# Substitutions in a nanobody against the ribonuclease VapC

The target, VapC from Actinomycetes: MIVLDPSVALAALTGHTRARHAIVDRRLLAPAHIDVELTHALRGLTLGGHIGPTDAHRILDIWRSLAIDRLPLQPLLPRIWELRDNLTGYDAAFVAAAEAHGVPLVTADKKLAAATGPRCAIHLIPS

The starting binder, a 118-residue nanobody: EVQLVESGGGLVQPGGSLRLSCAASGYTSSIFVTGWYRQAPGKGREFVAAIFFYGFTNYADSVKGRFTISRDNSKNTVYLQMNSLRAEDTAVYYCAARLRRRWDTSYWGQGTQVTVSS

The starting design covers a largely helical site. Its CDR1 and CDR2 meet target Leu10, Ala11, Thr14, His16 and Leu45, while framework Tyr37 and Phe47 lie against the target's Gly48–His50 turn. CDR3 reaches target Ser7, His40, Gly44 and an acidic patch formed by Asp5, Glu37 and Asp91. Numbering is sequential along each chain and follows no antibody scheme.

All structures and outcomes here are computed predictions of the interface, and none is measured. Each variant is compared with the parent sequence, the best design up to that point.

## T105I

The T105I variant is predicted to bind far worse, and the parent sequence stays. Binder Thr105, in CDR3, has no lasting contact with the target, yet with isoleucine there the complex cannot be modelled reliably. The contacts do not explain this.

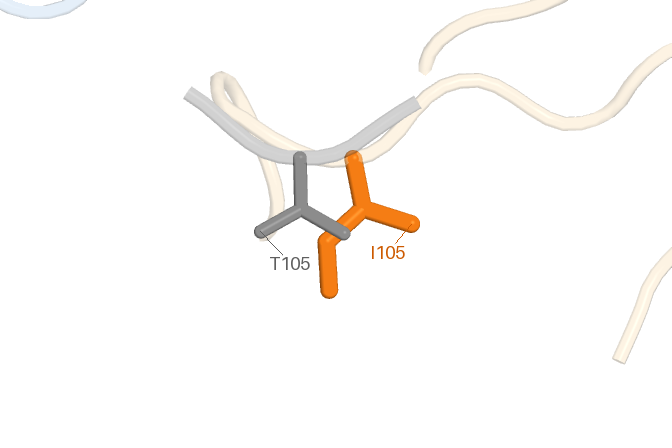
T105I, with no target residue near enough to draw; close-ups show the old side chain in gray, the new one in orange and target residues in blue. Each close-up shows one of several predicted models, with close polar atoms joined by dashes; some don't hold up in repeat predictions, and the text doesn't count them.

## F52T

The predicted effect of F52T on binding is strongly detrimental, so it is dropped. Binder Phe52, in CDR2, only grazes target His50 and Ile51, but the threonine variant has no dependable binding orientation. The ring may support neighboring binder residues in a way that a small polar side chain cannot.

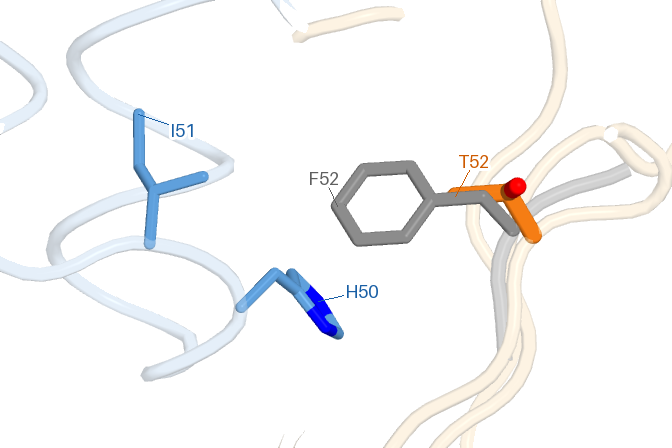
F52T, overlaid on the parent's pose, beside target His50 and Ile51.

## R98W

Applied to the parent sequence, R98W is expected to disfavor binding heavily and is not kept. Binder Arg98, in CDR3, lies against target Gly44 and hydrogen-bonds to its backbone. With tryptophan the placement of the nanobody becomes uncertain, perhaps because the broad, rigid ring cannot fit so close to the helix.

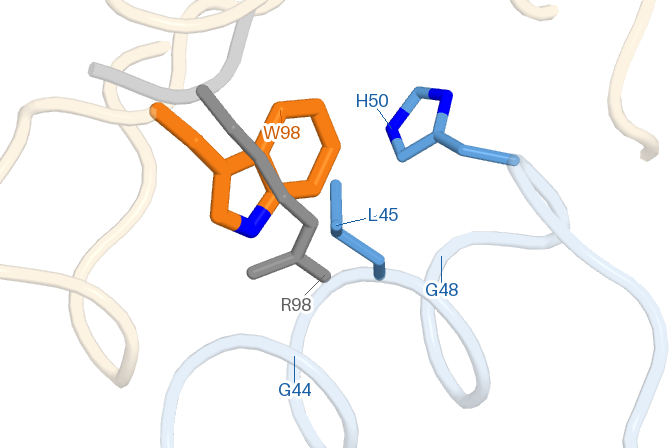
R98W near target Gly44, Leu45, Gly48 and His50.

## V33T+N58R+R100M

For the V33T+N58R+R100M variant, the modelled interface is better, and it becomes the parent sequence. In CDR1, Thr33 keeps valine's contact with target His50 and adds a hydrogen bond to it. In CDR2, Asn58 had hydrogen-bonded to the His50 backbone, whereas Arg58 only brushes that loop in this model. In CDR3, Met100 retains arginine's contact with target Ser7 and also reaches Ala108 and Asp109.

Elsewhere, binder Ser29 meets target Lys110, binder Ser30 hydrogen-bonds to Asp109 and binder Ala50 touches target His50, while Arg98 loses its hydrogen bond. The broader interface plausibly accounts for the gain, but no single substitution can be credited.

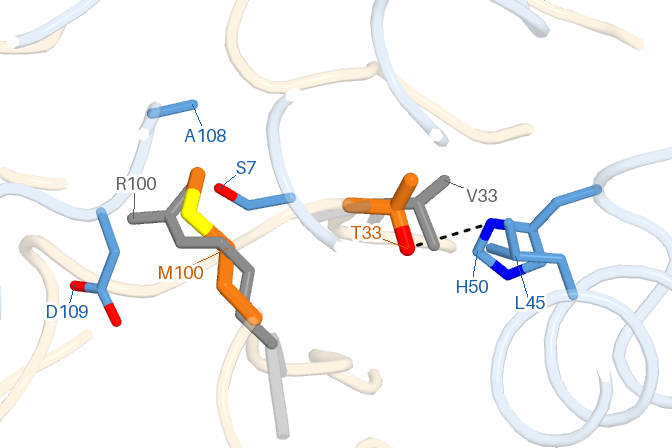
R100M and V33T with target Ser7, Leu45, His50, Ala108 and Asp109.

## S29G+R102D

The computed effect of S29G+R102D on binding is favorable, and both are carried forward. In CDR1, Ser29 rested against target Lys110, and Gly29 instead forms a backbone-to-backbone hydrogen bond with it. Glycine may let the loop approach more closely. Binder position 102, in CDR3, has no persistent target contact as either residue, though its charge reversal could still contribute.

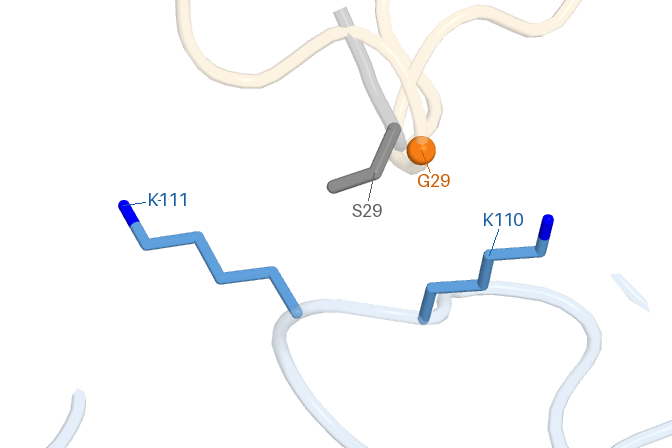
S29G beside target Lys110 and Lys111.

## Y27E

Y27E is predicted to favor binding and joins the parent sequence. Binder Tyr27, in CDR1, lay along target Lys111. Glutamate preserves that contact and adds a salt bridge, the likely source of the gain, since its carboxylate complements the lysine's positive charge.

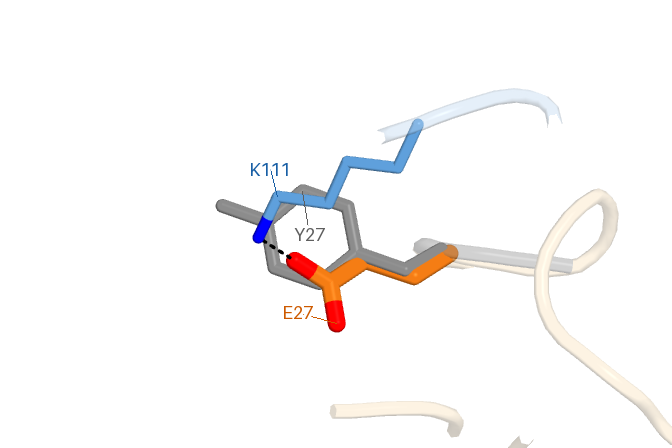
Y27E next to target Lys111.

## F32I

With F32I, modelled binding is much worse, so phenylalanine stays. Binder Phe32, in CDR1, spans target Leu10, Ala11 and Leu45, whereas isoleucine reaches only Leu10. Binder Tyr37, Phe47 and Phe52 also lose contacts, although Phe52 gains one with target Ile51. Hydrophobicity alone seems insufficient where a side chain has to bridge two helices.

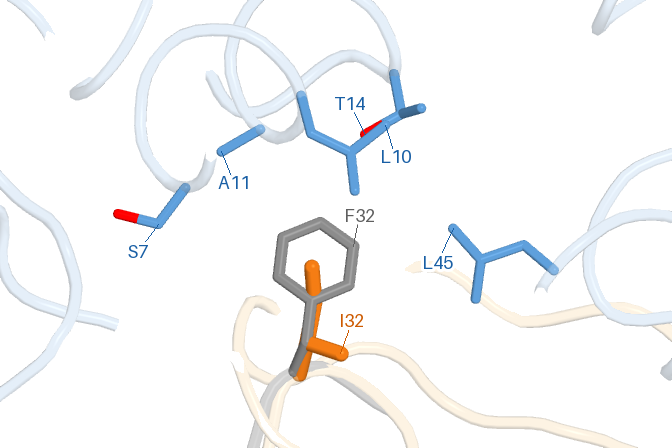
F32I among target Ser7, Leu10, Ala11, Thr14 and Leu45.

## R101G

The predicted effect of R101G is favorable, and this variant becomes the parent sequence. Binder Arg101, in CDR3, forms a salt bridge with target Asp91 and touches Asp109 and Lys111, but places its positive charge near that of Lys111. Gly101 just skims target Glu37 and Asp91. Binder Arg98 loses its intermittent hydrogen bond to Gly44, and binder Asp104 no longer lies against His40.

The design thus improves while shedding contacts. Relief of charge repulsion, or greater freedom for the loop, may outweigh the lost salt bridge.

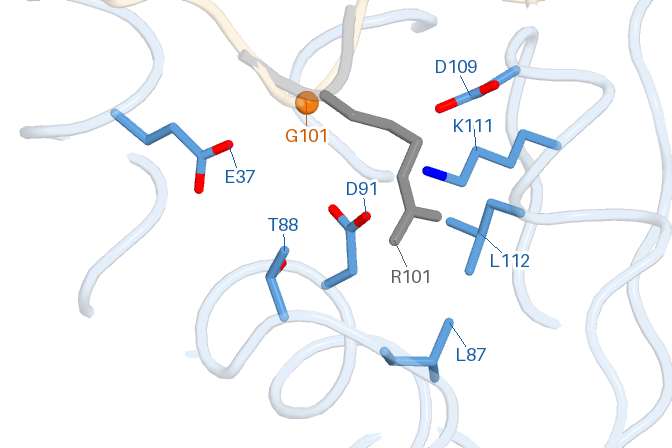
R101G with target Glu37, Asp91, Asp109 and Lys111 among the surrounding residues.

## T105I in the updated parent sequence

In this background T105I is again expected to disfavor binding strongly, and it is set aside. Binder Thr105 still has no stable target contact, and isoleucine again leaves the complex without a reliable model. The repeat suggests a role in shaping CDR3, which the contacts cannot confirm.

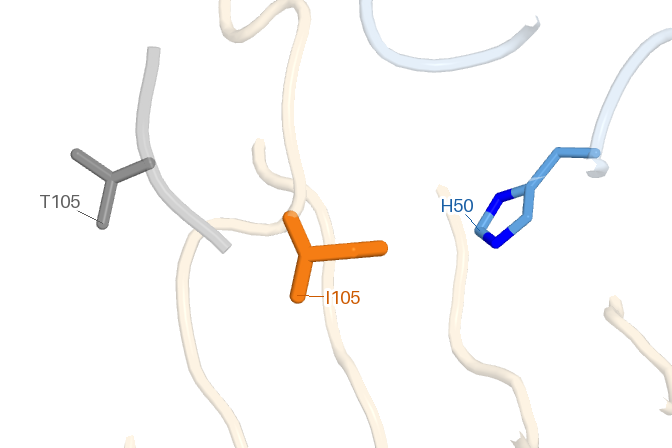
T105I, overlaid on the parent's pose, with target His50.

## E27Y+G29S+S106T

The E27Y+G29S+S106T variant is predicted to bind worse and is not adopted. Binder Tyr27 still touches target Lys111 but lacks the salt bridge, and Ser29 touches Lys110 without glycine's backbone hydrogen bond. CDR3 position 106 makes no consistent target contact as serine or threonine. The two CDR1 reversions are the likelier cause, though their shares cannot be separated here.

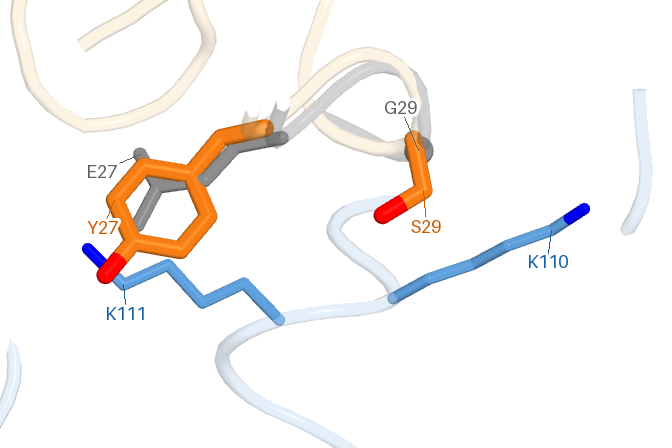
G29S and E27Y beside target Lys110 and Lys111.

## E27P+S30E

The modelled effect of E27P+S30E is severely detrimental, leaving the parent sequence unchanged. Proline at binder position 27 gives up both the contact and the salt bridge with target Lys111. Glu30 touches that lysine, but replaces serine's hydrogen bond to target Asp109 with an approach between like charges. Gly29 also loses its bond to Lys110, and the return of Arg98's hydrogen bond does not compensate. Either substitution, or both, could be unseating CDR1.

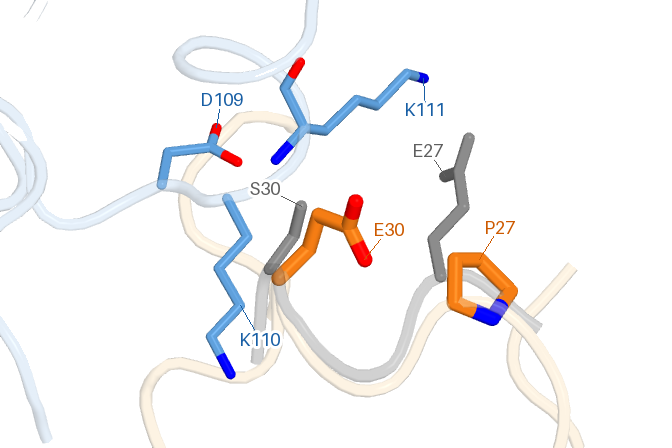
S30E and E27P with target Asp109, Lys110 and Lys111.

## G29T

G29T is computed to disfavor binding, and glycine is retained. Binder Thr29 rests on target Lys110, but the hydrogen bond between the backbones disappears. A side chain here may hold the chains apart or restrict the turn that the bond requires.

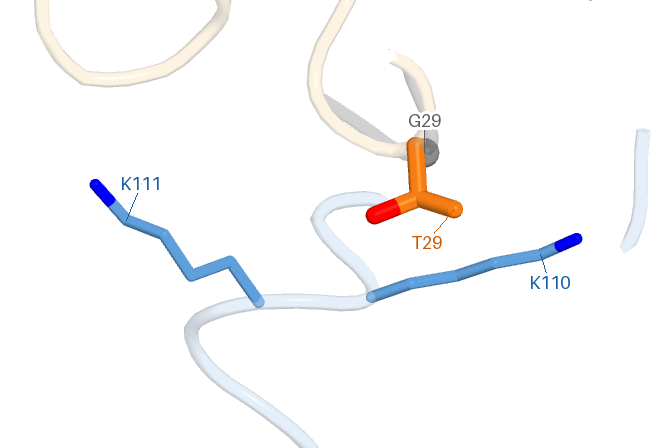
G29T near target Lys110 and Lys111.

## R98L+D104E

For R98L+D104E, predicted binding is about the same, so the parent sequence stands. Binder Leu98 keeps the contact with target Gly44 and adds Leu45. Also in CDR3, Glu104 lies against target His40 but lacks the hydrogen bond that Asp104 makes to it. The effects may be small or may cancel. Arginine appears dispensable at position 98, consistent with tryptophan's problem being its shape or bulk.

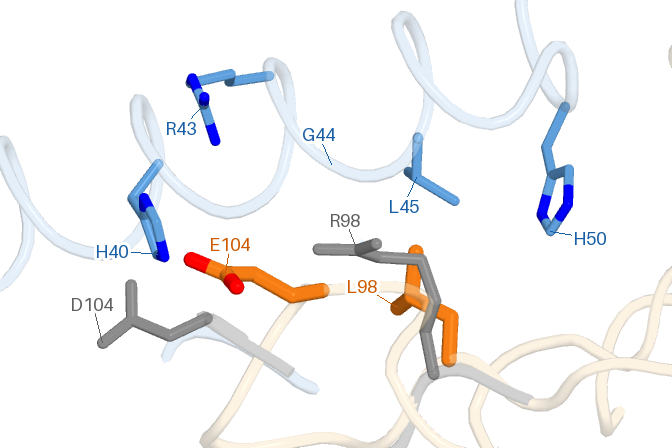
R98L and D104E with target His40, Arg43, Gly44, Leu45 and His50.

## G29S

The predicted effect of G29S alone is detrimental, and it is not kept. Like threonine, binder Ser29 touches target Lys110 but forfeits the backbone hydrogen bond. Even a small side chain therefore carries a cost, which supports a role for Gly29 in the earlier gain from S29G+R102D.

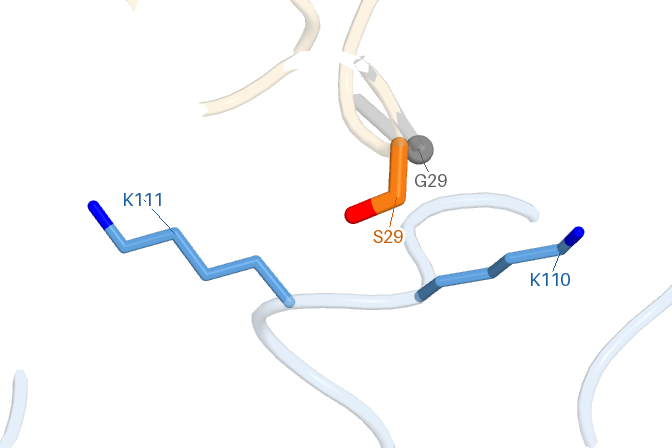
G29S next to target Lys110 and Lys111.

## Y54N

Y54N is expected to weaken binding greatly, so tyrosine remains. Binder Tyr54, in CDR2, covers target Ala11, Gly15, His16 and Ser127 and makes hydrogen bonds to Thr14, including its backbone. Asparagine keeps only the His16 contact. Binder Phe32, Phe47 and Phe52 lose contacts too, despite new ones from Phe52, Arg98 and Asp104. Although polar, asparagine is probably too short to replace either the ring's surface or its hydrogen bonding.

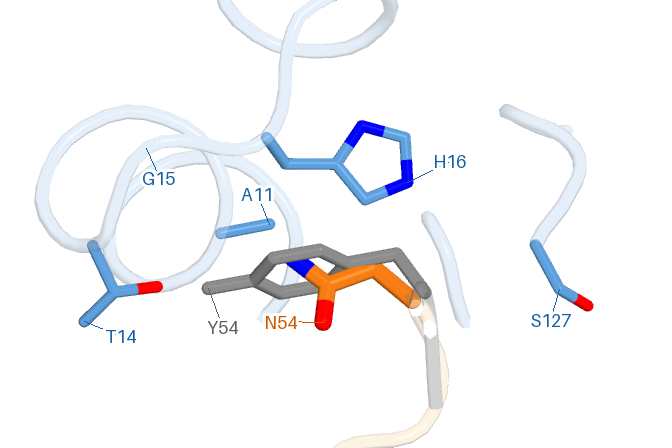
Y54N among target Ala11, Thr14, Gly15, His16 and Ser127.

## A50P

The A50P variant binds much like the parent sequence in the model and is not carried forward. Alanine and proline at this CDR2 position both touch target His50, although with proline binder Thr33 no longer rests against that histidine. Either compact side chain seems to be accommodated.

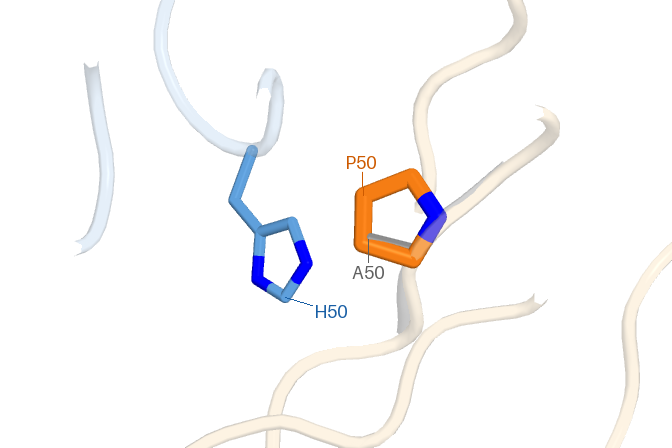
Binder A50P beside target His50.

## F53P

The computed effect of F53P on binding is strongly detrimental, and it is dropped. Binder Phe53, in CDR2, sits among target Ala11, His16, Ala108 and Ser127. With proline, no trustworthy arrangement of the complex emerges. Losing the ring and constraining the loop backbone could both contribute.

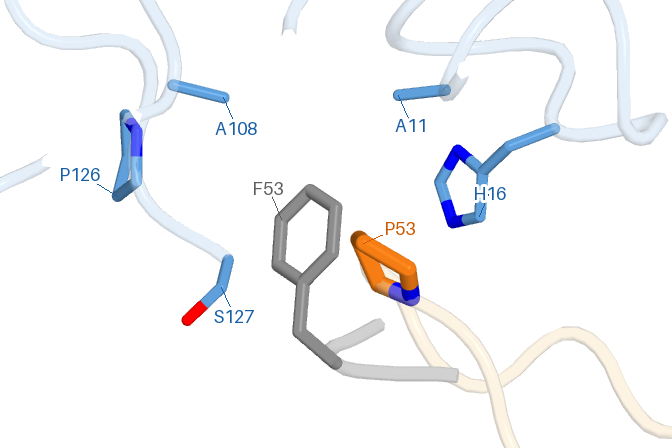
F53P with target Ala11, His16, Ala108, Pro126 and Ser127.

## The resulting design

The best design carries Y27E+S29G+V33T+N58R+R100M+R101G+R102D: EVQLVESGGGLVQPGGSLRLSCAASGETGSIFTTGWYRQAPGKGREFVAAIFFYGFTRYADSVKGRFTISRDNSKNTVYLQMNSLRAEDTAVYYCAARLMGDWDTSYWGQGTQVTVSS

It is predicted to bind far better than the starting design, and its interface is modelled with confidence. In this model binder Arg58 hydrogen-bonds to the target His50 backbone and forms a salt bridge with Asp55, closer engagement than when it was introduced.

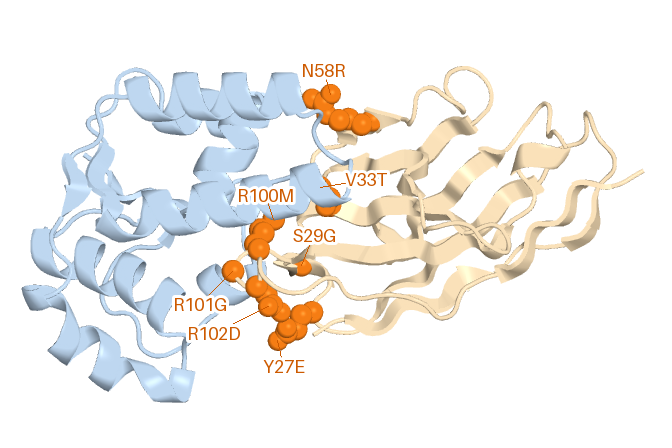
The final complex, with the target in pale blue, the binder in pale orange and side chains that differ from the start as orange spheres.

## What VapC wants from a binder

The predictions favor large aromatic side chains over the target surface formed by Leu10, Ala11, Thr14, His16 and Leu45, supplied by binder Phe32, Phe52, Phe53 and Tyr54. Each smaller replacement tried is heavily penalized. Binder Trp103 covers target Pro6, Ser7, Leu10 and Ala41 and hydrogen-bonds to Glu37, though its importance is untested.

Along target Asp109–Lys111, the models prefer an acidic residue at binder position 27, glycine at 29 for backbone pairing, and a small hydrogen-bonding residue such as serine at 30. Nearby, glycine does better than arginine at 101, and Met100 spans target Ser7, Ala108 and Asp109. Target His50 receives hydrogen bonds from binder Thr33, Tyr37 and Arg58, with Phe47 alongside, but these contributions are not isolated.

The predictions argue against tryptophan at binder position 98, isoleucine at 105, serine or threonine at 29, and the pairing of Pro27 with Glu30. They also suggest avoiding like charges beside target Asp109 or Lys111, even when the same side chain makes useful contacts elsewhere.